# Design review: an antibody Fv against a Bacillota hemerythrin family protein

The binder covers a mostly helical face of a hemerythrin family protein from Bacillota, where an aromatic and methionine patch lies among acidic and basic side chains.

Target sequence: MAIKWNETLAVGVSEIDEQHRGLFDMLSRLLEACNQGKGKETVGSMIDFLEDYAAKHFSSEEKLQIASGYPQYKAHQGMHREYLQNVAGLRAKLEEQGPTLSFVITVNKTVVDWITNHIKKADRELGQHLQSKSK

Starting Fv: VH: QVQLQQSGAELARPGASVKLSCKATGYTDRVSWMQWVKQRPGQGMEWIGAIQPFIGTTRYTQKFKGKATLTADKSSSTAFMQLRSLASEDSAVYYCARGGEDSSFSGMAYWGQGTTLTVSS VL: QAVVTQESALTTSPGETVTLTCRSSTGAVTLANGVNWVQEKPDHLFTGLIGGTLDRAPGVPARFSGSLIGDKAALTITGAQTEDEAIYFCALHYRDHLVFGGGTKLTVL

In silico complex, binder last:
């Protein structure tokens, strides 16, 4: 089963939606690499890129939140920190176990499902806020 | 310092295909997107699409779906645009543009010098 | 389908403050439009000035600033210089694409 961005995940801000497409493509590639039996080095480099990509994505979103006076900025930033901690935890789990079934379950639960729900709720609220007139 | 070097001028016949390139140097940010723009005299500028060079994810304006294909080779830091089924309206200057190390994914801080494509019979 | 409209030409003098505007046919310009401002100098020399509506690109002089004014995006040059004579394009992000305005030719006399 391929993990893929689709229109039900759209938040209505082209730049954010583009960045989310990239994130889902990277997650799909990570899971496929595990499914194909790639080693710790290959999967590890993918997690390193995912961490870099996610950090840059969240920084970009948080700039928009500050510039627009988004009321839920602190809560949203806290969610981003938690996600980045989850991604960093994947690196540690990979080193301990390799890309096992348990590792893949962790990726799906703490990264894929988490970001999907985050987008549908928090990022949609942000998207609606950004599309309103500037105050 | 980010620099974008585009391939040289192209002369093509109607119906042919061409592949234009854009090589990035001095770049350390893996997450920014490479954007492609078409400029015709008197017609203004048109956004063609963008590619994330590390992942390969692409987006296109509807007009250019089927006309343009964006690819990237991360080992050479080069992005490519192939244009198919060339016609006279494809004669234009084509630019690549990209953001830098800043957090902006969709920035156009840096531009290539442009590649002139002439389609004539 | 969306049309982005800019002044066709503006004239200013060295030291003056000038503001270029960028309007969307679909409604008010917001931060969701992630406005880019790009400068074109002779012989197709393009430089990005502003991204994300507000963010000055690296190495761009501080006299350039981006903002939203009413329903429009704006590029303000505070203390224009003779080398600022150029064509200035704005580009707006829409849901599935980016649209350029027609460009404003700025003359500095």
């Amino acid at each position: 089963m391929a993990i893929k961005w689709n229109e039900t995940l759209a938040v209505g801000v082209s730049e954010i939606d583009e960045q989310h497409r990239g994130l889902f493509d990277m997650l799909s590639r990570l899971l496929e690499a595990c499914n194909q039996g790639k080693g710790k080095e290959t999967v590890g480099s993918m997690i390193d890129f995912l961490e870099d990509y996610a950090a840059k994505h969240f920084s970009s979103e948080e700039k928009l939140q500050i510039a627009s006076g988004y009321p839920q900025y602190k809560a949203h930033q806290g969610m981003h920190r938690e996600y980045l901690q989850n991604v960093a935890g994947l690196r540690a789990k990979l080193e301990e176990q390799g890309p096992t079934l348990s590792f893949v379950i962790t990726v799906n639960k703490t990264v894929v499902d988490w970001i999907t729900n985050h987008i549908k709720k928090a990022d949609r609220e942000l998207g609606q806020h950004l599309q309103s007139k500037s105050k | 310092q980010v620099q974008l070097q585009q391939s040289g001028a192209e002369l093509a016949r109607p119906g042919a295909s061409v592949k234009l390139s854009c090589k990035a140097t001095g770049y350390t940010d893996r997450v920014s997107w490479m954007q492609w723009v078409k400029q015709r005299p008197g017609q203004g500028m048109e956004w063609i699409g963008a590619i994330q060079p590390f992942i390969g994810t692409t987006r296109y304006t509807q007009k250019f779906k089927g006309k343009a294909t964006l690819t990237a080779d991360k080992s050479s830091s080069t992005a490519f645009m192939q244009l198919r089924s060339l016609a006279s309206e494809d004669s234009a200057v084509y630019y690549c543009a990209r953001g830098g190390e800043d957090s902006s994914f969709s920035g156009m801080a840096y531009w290539g010098q442009g590649t002139t494509l002439t389609v004539s019979s | 389908q969306a049309v982005v409209t800019q002044e066709s030409a503006l004239t200013t003098s060295p030291g003056e403050t000038v503001t270029l505007t960028c309007r969307s046919s679909t409604g008010a310009v917001t931060l969701a439009n992630g406005v880019n401002w790009v400068q074109e100098k002779p012989d197709h020399l393009f430089t990005g000035l502003i991204g994300g509506t507000l963010d000055r690109a690296p190495g761009v002089p501080a006299r350039f600033s981006g903002s939203l004014i009413g329903d429009k995006a704006a590029l303000t040059i505070t203390g224009a210089q003779t080398e600022d004579e150029a064509i200035y394009f704005c580009a707006l992000h829409y849901r599935d694409h980016l649209v350029f305005g027609g460009g404003t030719k700025l003359t500095v006399l």

Numbering runs sequentially along each chain, without an antibody numbering scheme. At the start, the first two heavy-chain binding loops, CDR-H1 and CDR-H2, gather around target Phe49. CDR-H3 reaches target Glu15, Tyr53 and Lys56, while the light chain covers target Val13, Ser14 and Ala67. All structures and binding outcomes here come from computation, not experiment.

## Heavy phenylalanine 54 to leucine

Changing heavy phenylalanine 54 to leucine ranks far lower than the starting design, which remains the incumbent. Heavy Phe54, in CDR-H2, rests against target Phe49. The variant cannot be placed reliably, so its contacts are unknown. Leucine is still hydrophobic, which suggests that the broad, flat ring matters here.

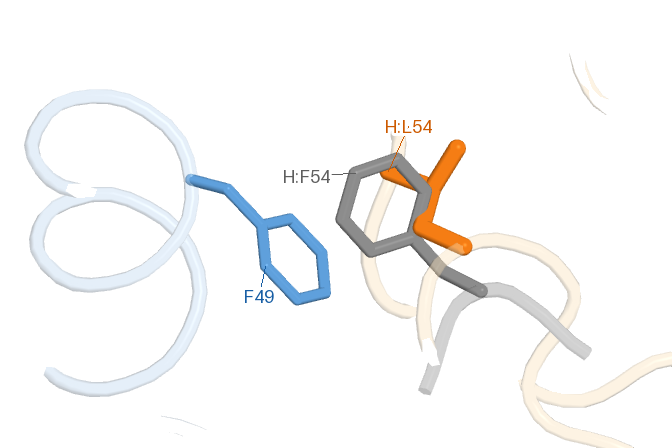
Heavy phenylalanine 54 to leucine beside target Phe49, with the old side chain gray, the new one orange and the target blue. The close-ups each come from a single predicted structure, whose polar contacts are dashed; some don't hold up in repeat predictions, and the text doesn't count them.

## Light histidine 93 to tyrosine

With light histidine 93 mutated to tyrosine, the Fv is far less likely to bind, by the model. The CDR-L3 histidine lies against target Glu15, whereas the variant yields no dependable binding geometry. The longer tyrosine may not fit beside this helix.

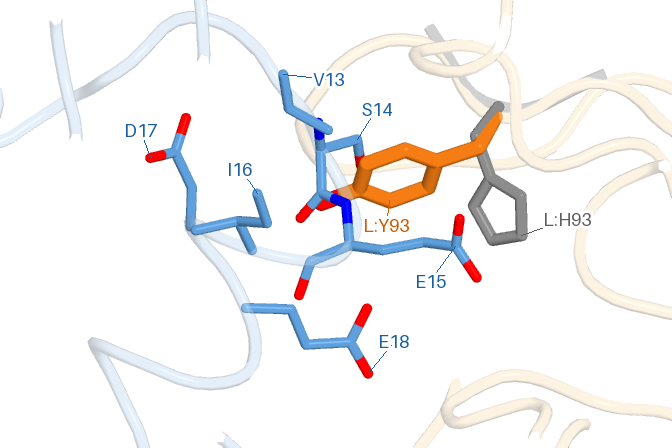
Light histidine 93 to tyrosine, overlaid on the earlier design's pose near target Ser14, Glu15 and Glu18.

## Heavy serine 106 to lysine

Mutating heavy serine 106 to lysine ranks higher, and this variant becomes the incumbent. The CDR-H3 serine touches and hydrogen-bonds to target Glu15; lysine instead forms a salt bridge with target Glu18. A long, positive side chain plausibly suits this acidic stretch.

The light chain gains contacts too, which may contribute. Light Asp55 pairs with target Lys63, light His93 meets target Glu18, and light Arg95 makes a backbone hydrogen bond to target Arg21.

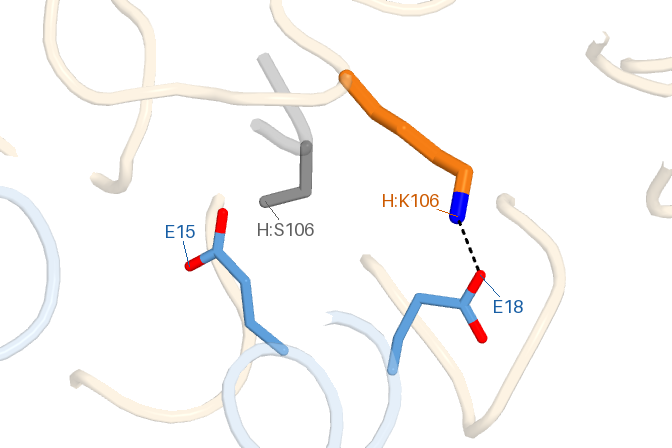
Heavy serine 106 to lysine, with target Glu15 and Glu18.

## Heavy valine 31 to threonine

Heavy valine 31 to threonine makes binding more likely, by the model, and is carried forward alongside heavy Lys106. In CDR-H1, valine contacts target Asp52, Tyr53 and Lys56, while threonine keeps only Asp52 and Tyr53. Swapping a methyl for a hydroxyl may suit these polar surroundings without adding bulk, although no new hydrogen bond appears to explain the gain.

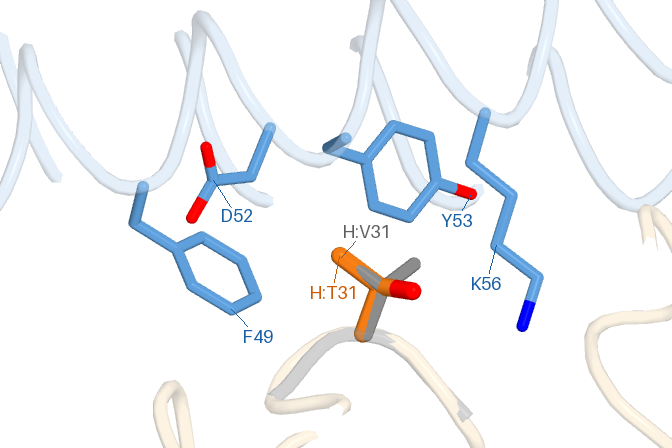
Heavy valine 31 to threonine among target Phe49, Asp52, Tyr53 and Lys56.

## Heavy threonine 57 to glutamate

The variant taking heavy threonine 57 to glutamate ranks far below the incumbent. This CDR-H2 threonine only grazes target Asp25. Glutamate reaches a salt bridge with target Arg29, but also presses its negative charge against Asp25. Repulsion and added length probably outweigh the new pairing.

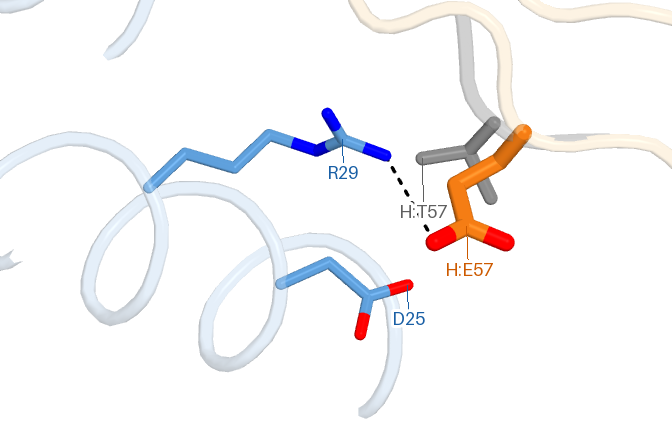
Heavy threonine 57 to glutamate, with target Asp25 and Arg29.

## Heavy threonine 57 to histidine

Heavy threonine 57 to histidine leaves the Fv much less likely to bind, by the model. Histidine sits against target Asp25, which threonine hardly reaches, so closer contact alone is not enough. Because histidine brings no negative charge, size may be the problem it shares with glutamate.

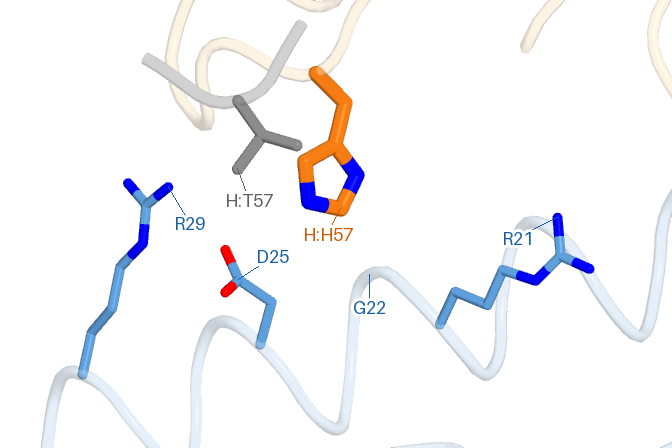
Heavy threonine 57 to histidine near target Arg21, Gly22, Asp25 and Arg29.

## Heavy arginine 30 to lysine

Changing heavy arginine 30 to lysine leaves the ranking about level, and the incumbent keeps arginine. Both CDR-H1 side chains lean on target Phe49, but only arginine forms a salt bridge with target Asp52. That bridge appears to add little to predicted binding.

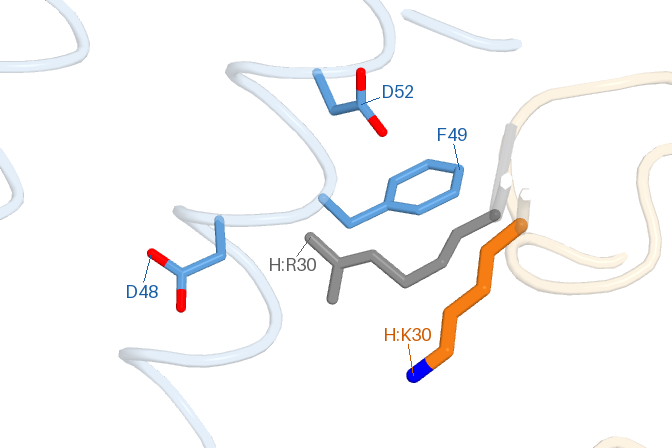
Heavy arginine 30 to lysine beside target Asp48, Phe49 and Asp52.

## Light glycine 34 to arginine

Light glycine 34 to arginine ranks much lower. The CDR-L1 glycine just brushes target Glu15, and the variant's placement is too uncertain to give contacts. Although the nearby target surface is acidic, there may be no room for arginine where there was no side chain.

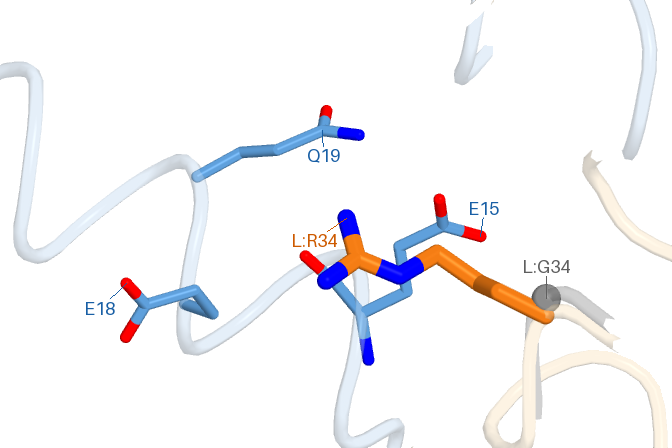
Light glycine 34 to arginine, superimposed on the earlier design's pose with target Glu15, Glu18 and Gln19.

## Light alanine 32 to phenylalanine

By the model, mutating light alanine 32 to phenylalanine makes binding far less likely. Alanine's methyl, in CDR-L1, nestles against target Val13. No trustworthy complex emerges with phenylalanine, perhaps because the ring overfills a close fit.

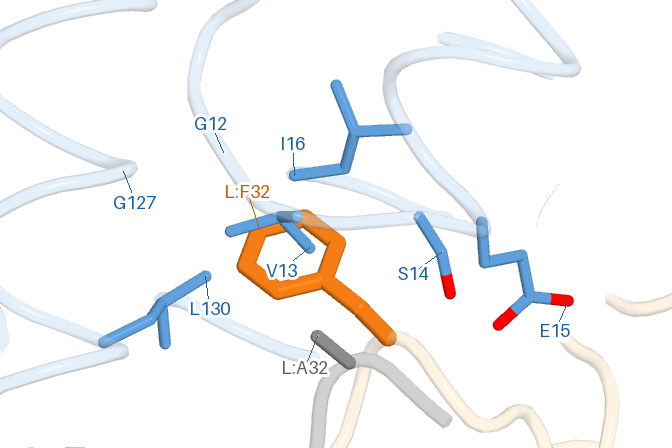
Light alanine 32 to phenylalanine, set onto the earlier design's pose near target Val13, Ile16 and Leu130.

## Heavy aspartate 102 to alanine

Heavy aspartate 102 to alanine ranks about even with the incumbent and is not kept. The CDR-H3 aspartate makes only glancing contact with target Lys63, as alanine does with target Lys56. Neighboring heavy Ser103 gains a backbone hydrogen bond to target Ser60. Either the acidic side chain contributes little, or that bond offsets its loss.

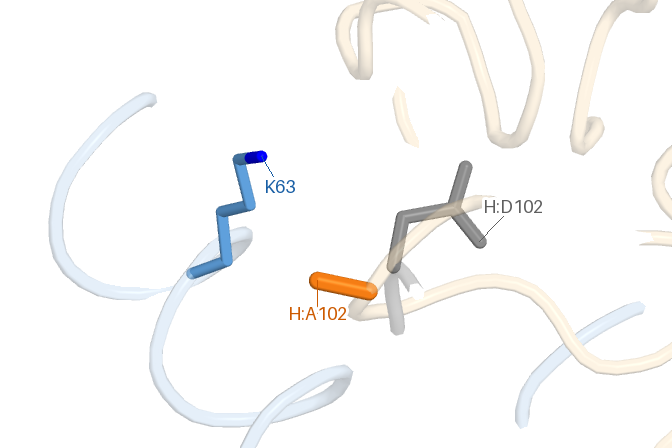
Heavy aspartate 102 to alanine, with target Lys63.

## Heavy threonine 57 to serine

The mutation of heavy threonine 57 to serine ranks higher, joining heavy Thr31 and Lys106 in a new incumbent. Where threonine only skims target Asp25, serine hydrogen-bonds to it. Removing the methyl probably frees the hydroxyl to point at the carboxylate, consistent with the poor showing of the larger glutamate and histidine.

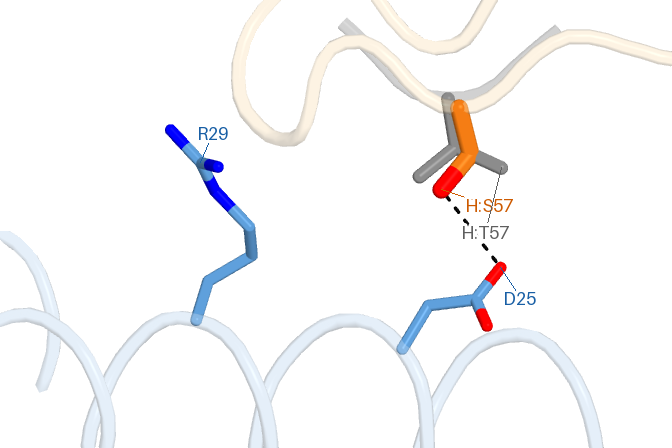
Heavy threonine 57 to serine beside target Asp25 and Arg29.

## Heavy serine 57 to valine

With heavy serine 57 changed to valine, the Fv is less likely to bind, by the model. Valine touches target Asp25 but cannot replace serine's hydrogen bond. Elsewhere, heavy Phe54 loses contact with target Met26, while the backbones of light Ala32 and target Glu15 gain a hydrogen bond. The likely cost is a nonpolar branch facing a carboxylate.

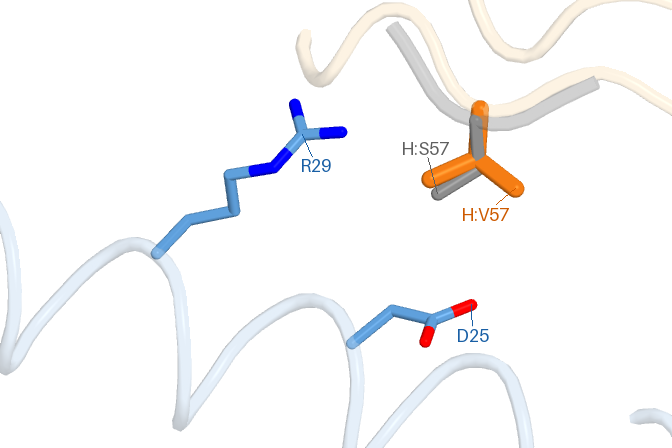
Heavy serine 57 to valine, with target Asp25 and Arg29.

## Heavy phenylalanine 105 to tyrosine

Heavy phenylalanine 105 to tyrosine ranks lower. Either CDR-H3 ring lodges among target Gln19, Tyr53, Lys56 and His57. Tyrosine adds hydrogen bonds to the backbone of target Tyr53 and His57, and light Asp96 gains a salt bridge with target Arg21. These gains do not explain the decline; possibly, burying the hydroxyl costs more than its bonds return.

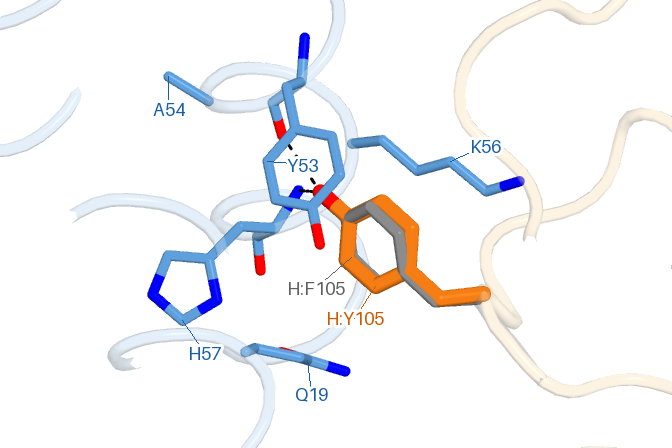
Heavy phenylalanine 105 to tyrosine among target Gln19, Tyr53, Lys56 and His57.

## Heavy threonine 31 to phenylalanine

Mutating heavy threonine 31 to phenylalanine drops the variant far down the ranking. The ring retains threonine's contacts with target Asp52 and Tyr53 and extends to target Phe49 and Lys56. Heavy Ile55 now meets target Tyr53, and heavy Asp102 and Phe105 gain backbone hydrogen bonds to target Lys56 and Glu15, respectively.

However, heavy Asp29 loses its salt bridge with target Lys56, heavy Gln52 leaves target Phe49, and heavy Phe54 leaves target Met26. The bulk seems to disturb its neighbors at a site better suited to valine or, more so, threonine.

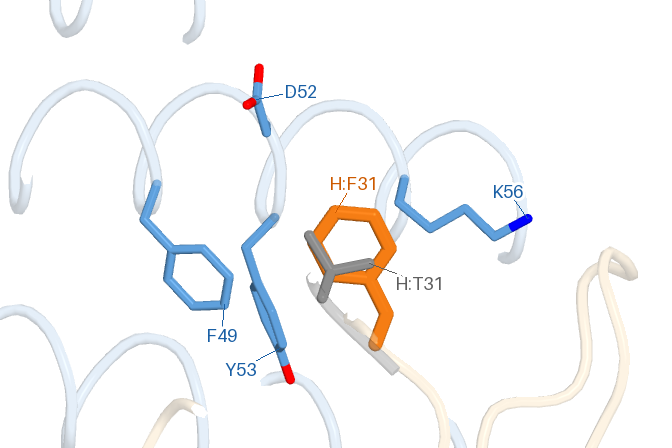
Heavy threonine 31 to phenylalanine near target Phe49, Asp52, Tyr53 and Lys56.

## Heavy serine 57 to arginine

Heavy serine 57 to arginine is far less likely to bind, by the model. Arginine gives up the hydrogen bond to target Asp25 and scarcely reaches target Glu18. Salt bridges from heavy Arg59 to target Asp25 and from heavy Lys106 to target Glu18 disappear, as does light His93's backbone hydrogen bond to target Ser14. Another long cation may crowd those already present, and large side chains at this position fare badly whatever their charge.

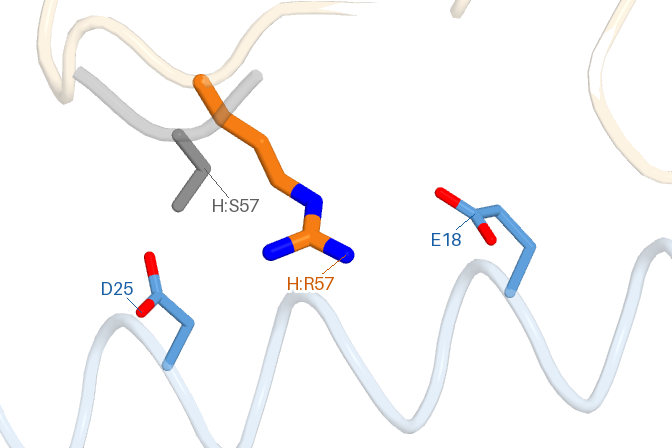
Heavy serine 57 to arginine, with target Glu18 and Asp25.

## Heavy tryptophan 33 to tyrosine

Changing heavy tryptophan 33 to tyrosine ranks below the incumbent. Both CDR-H1 residues hydrogen-bond to target Tyr53, but the variant loses heavy Arg59's salt bridge with target Asp25 and light His93's contact with target Glu18. Separating the positive charges of light Arg95 and target Arg21 evidently does not compensate. Tryptophan's larger ring may help position its neighbors.

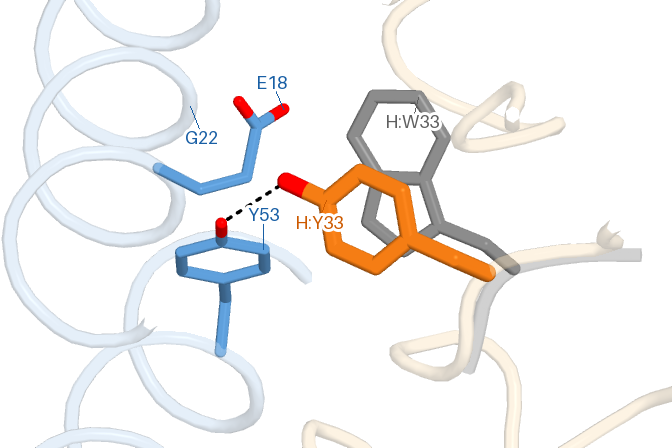
Heavy tryptophan 33 to tyrosine beside target Glu18, Gly22 and Tyr53.

## Light leucine 54 to threonine

Light leucine 54 to threonine makes binding less likely, by the model, so the incumbent stands. The CDR-L2 leucine lightly touches target Ala67, whereas threonine holds no consistent target contact. Light His93 also loses its backbone hydrogen bond to target Ser14. With so little direct contact at stake, the effect may be indirect.

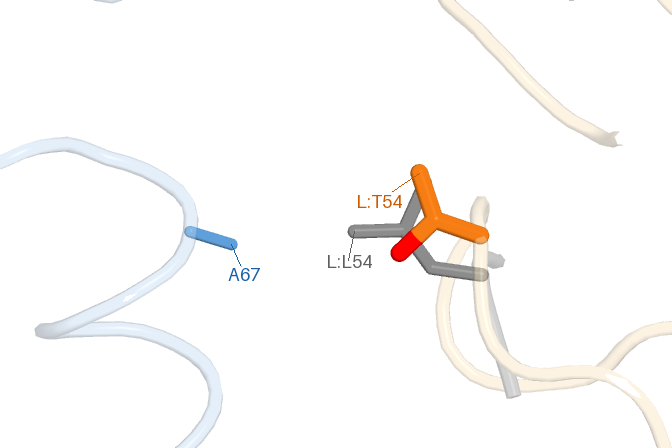
Light leucine 54 to threonine, with target Ala67.

## Heavy Thr31, Ser57 and Lys106 together

The best design carries three heavy-chain mutations: serine 106 to lysine, valine 31 to threonine and threonine 57 to serine. It ranks far higher than the start, and its interface is predicted with confidence.

Final Fv: VH: QVQLQQSGAELARPGASVKLSCKATGYTDRTSWMQWVKQRPGQGMEWIGAIQPFIGSTRYTQKFKGKATLTADKSSSTAFMQLRSLASEDSAVYYCARGGEDSSFKGMAYWGQGTTLTVSS VL: QAVVTQESALTTSPGETVTLTCRSSTGAVTLANGVNWVQEKPDHLFTGLIGGTLDRAPGVPARFSGSLIGDKAALTITGAQTEDEAIYFCALHYRDHLVFGGGTKLTVL

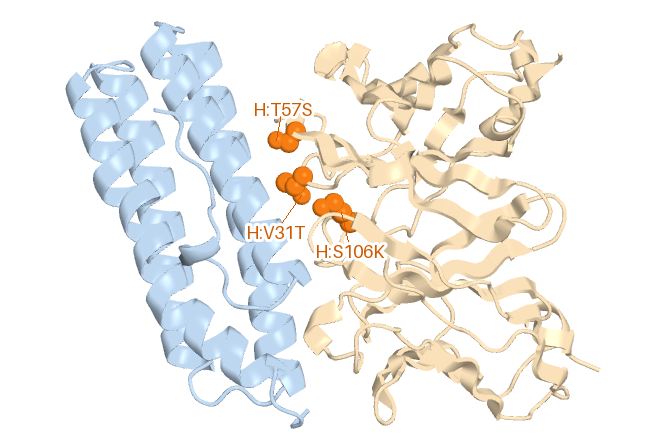
The whole final complex, with the target pale blue, the binder pale orange and the mutated heavy Thr31, Ser57 and Lys106 as orange spheres.

## What this target wants from a binder

The predictions favor an aromatic core on the heavy chain. Heavy Phe54 covers target Met26, Met46 and Phe49, heavy Phe105 sits among target Gln19, Tyr53, Lys56 and His57, and heavy Trp33 hydrogen-bonds to target Tyr53. Even the conservative replacements tried at these sites rank lower.

Around that core, they favor polar side chains of the right length: lysine at heavy 106 to reach target Glu18, serine at heavy 57 to hydrogen-bond to target Asp25, and compact threonine at heavy 31 beside target Asp52 and Tyr53. Heavy 30 tolerates lysine and heavy 102 tolerates alanine, while light 54 does better with leucine than threonine.

The predictions disfavor added bulk at heavy 31 and 57 and at light Ala32, Gly34 and His93. A new salt bridge or hydrogen bond does not by itself raise predicted binding: the favored side chains appear to fit the available space and leave their neighbors' pairings intact.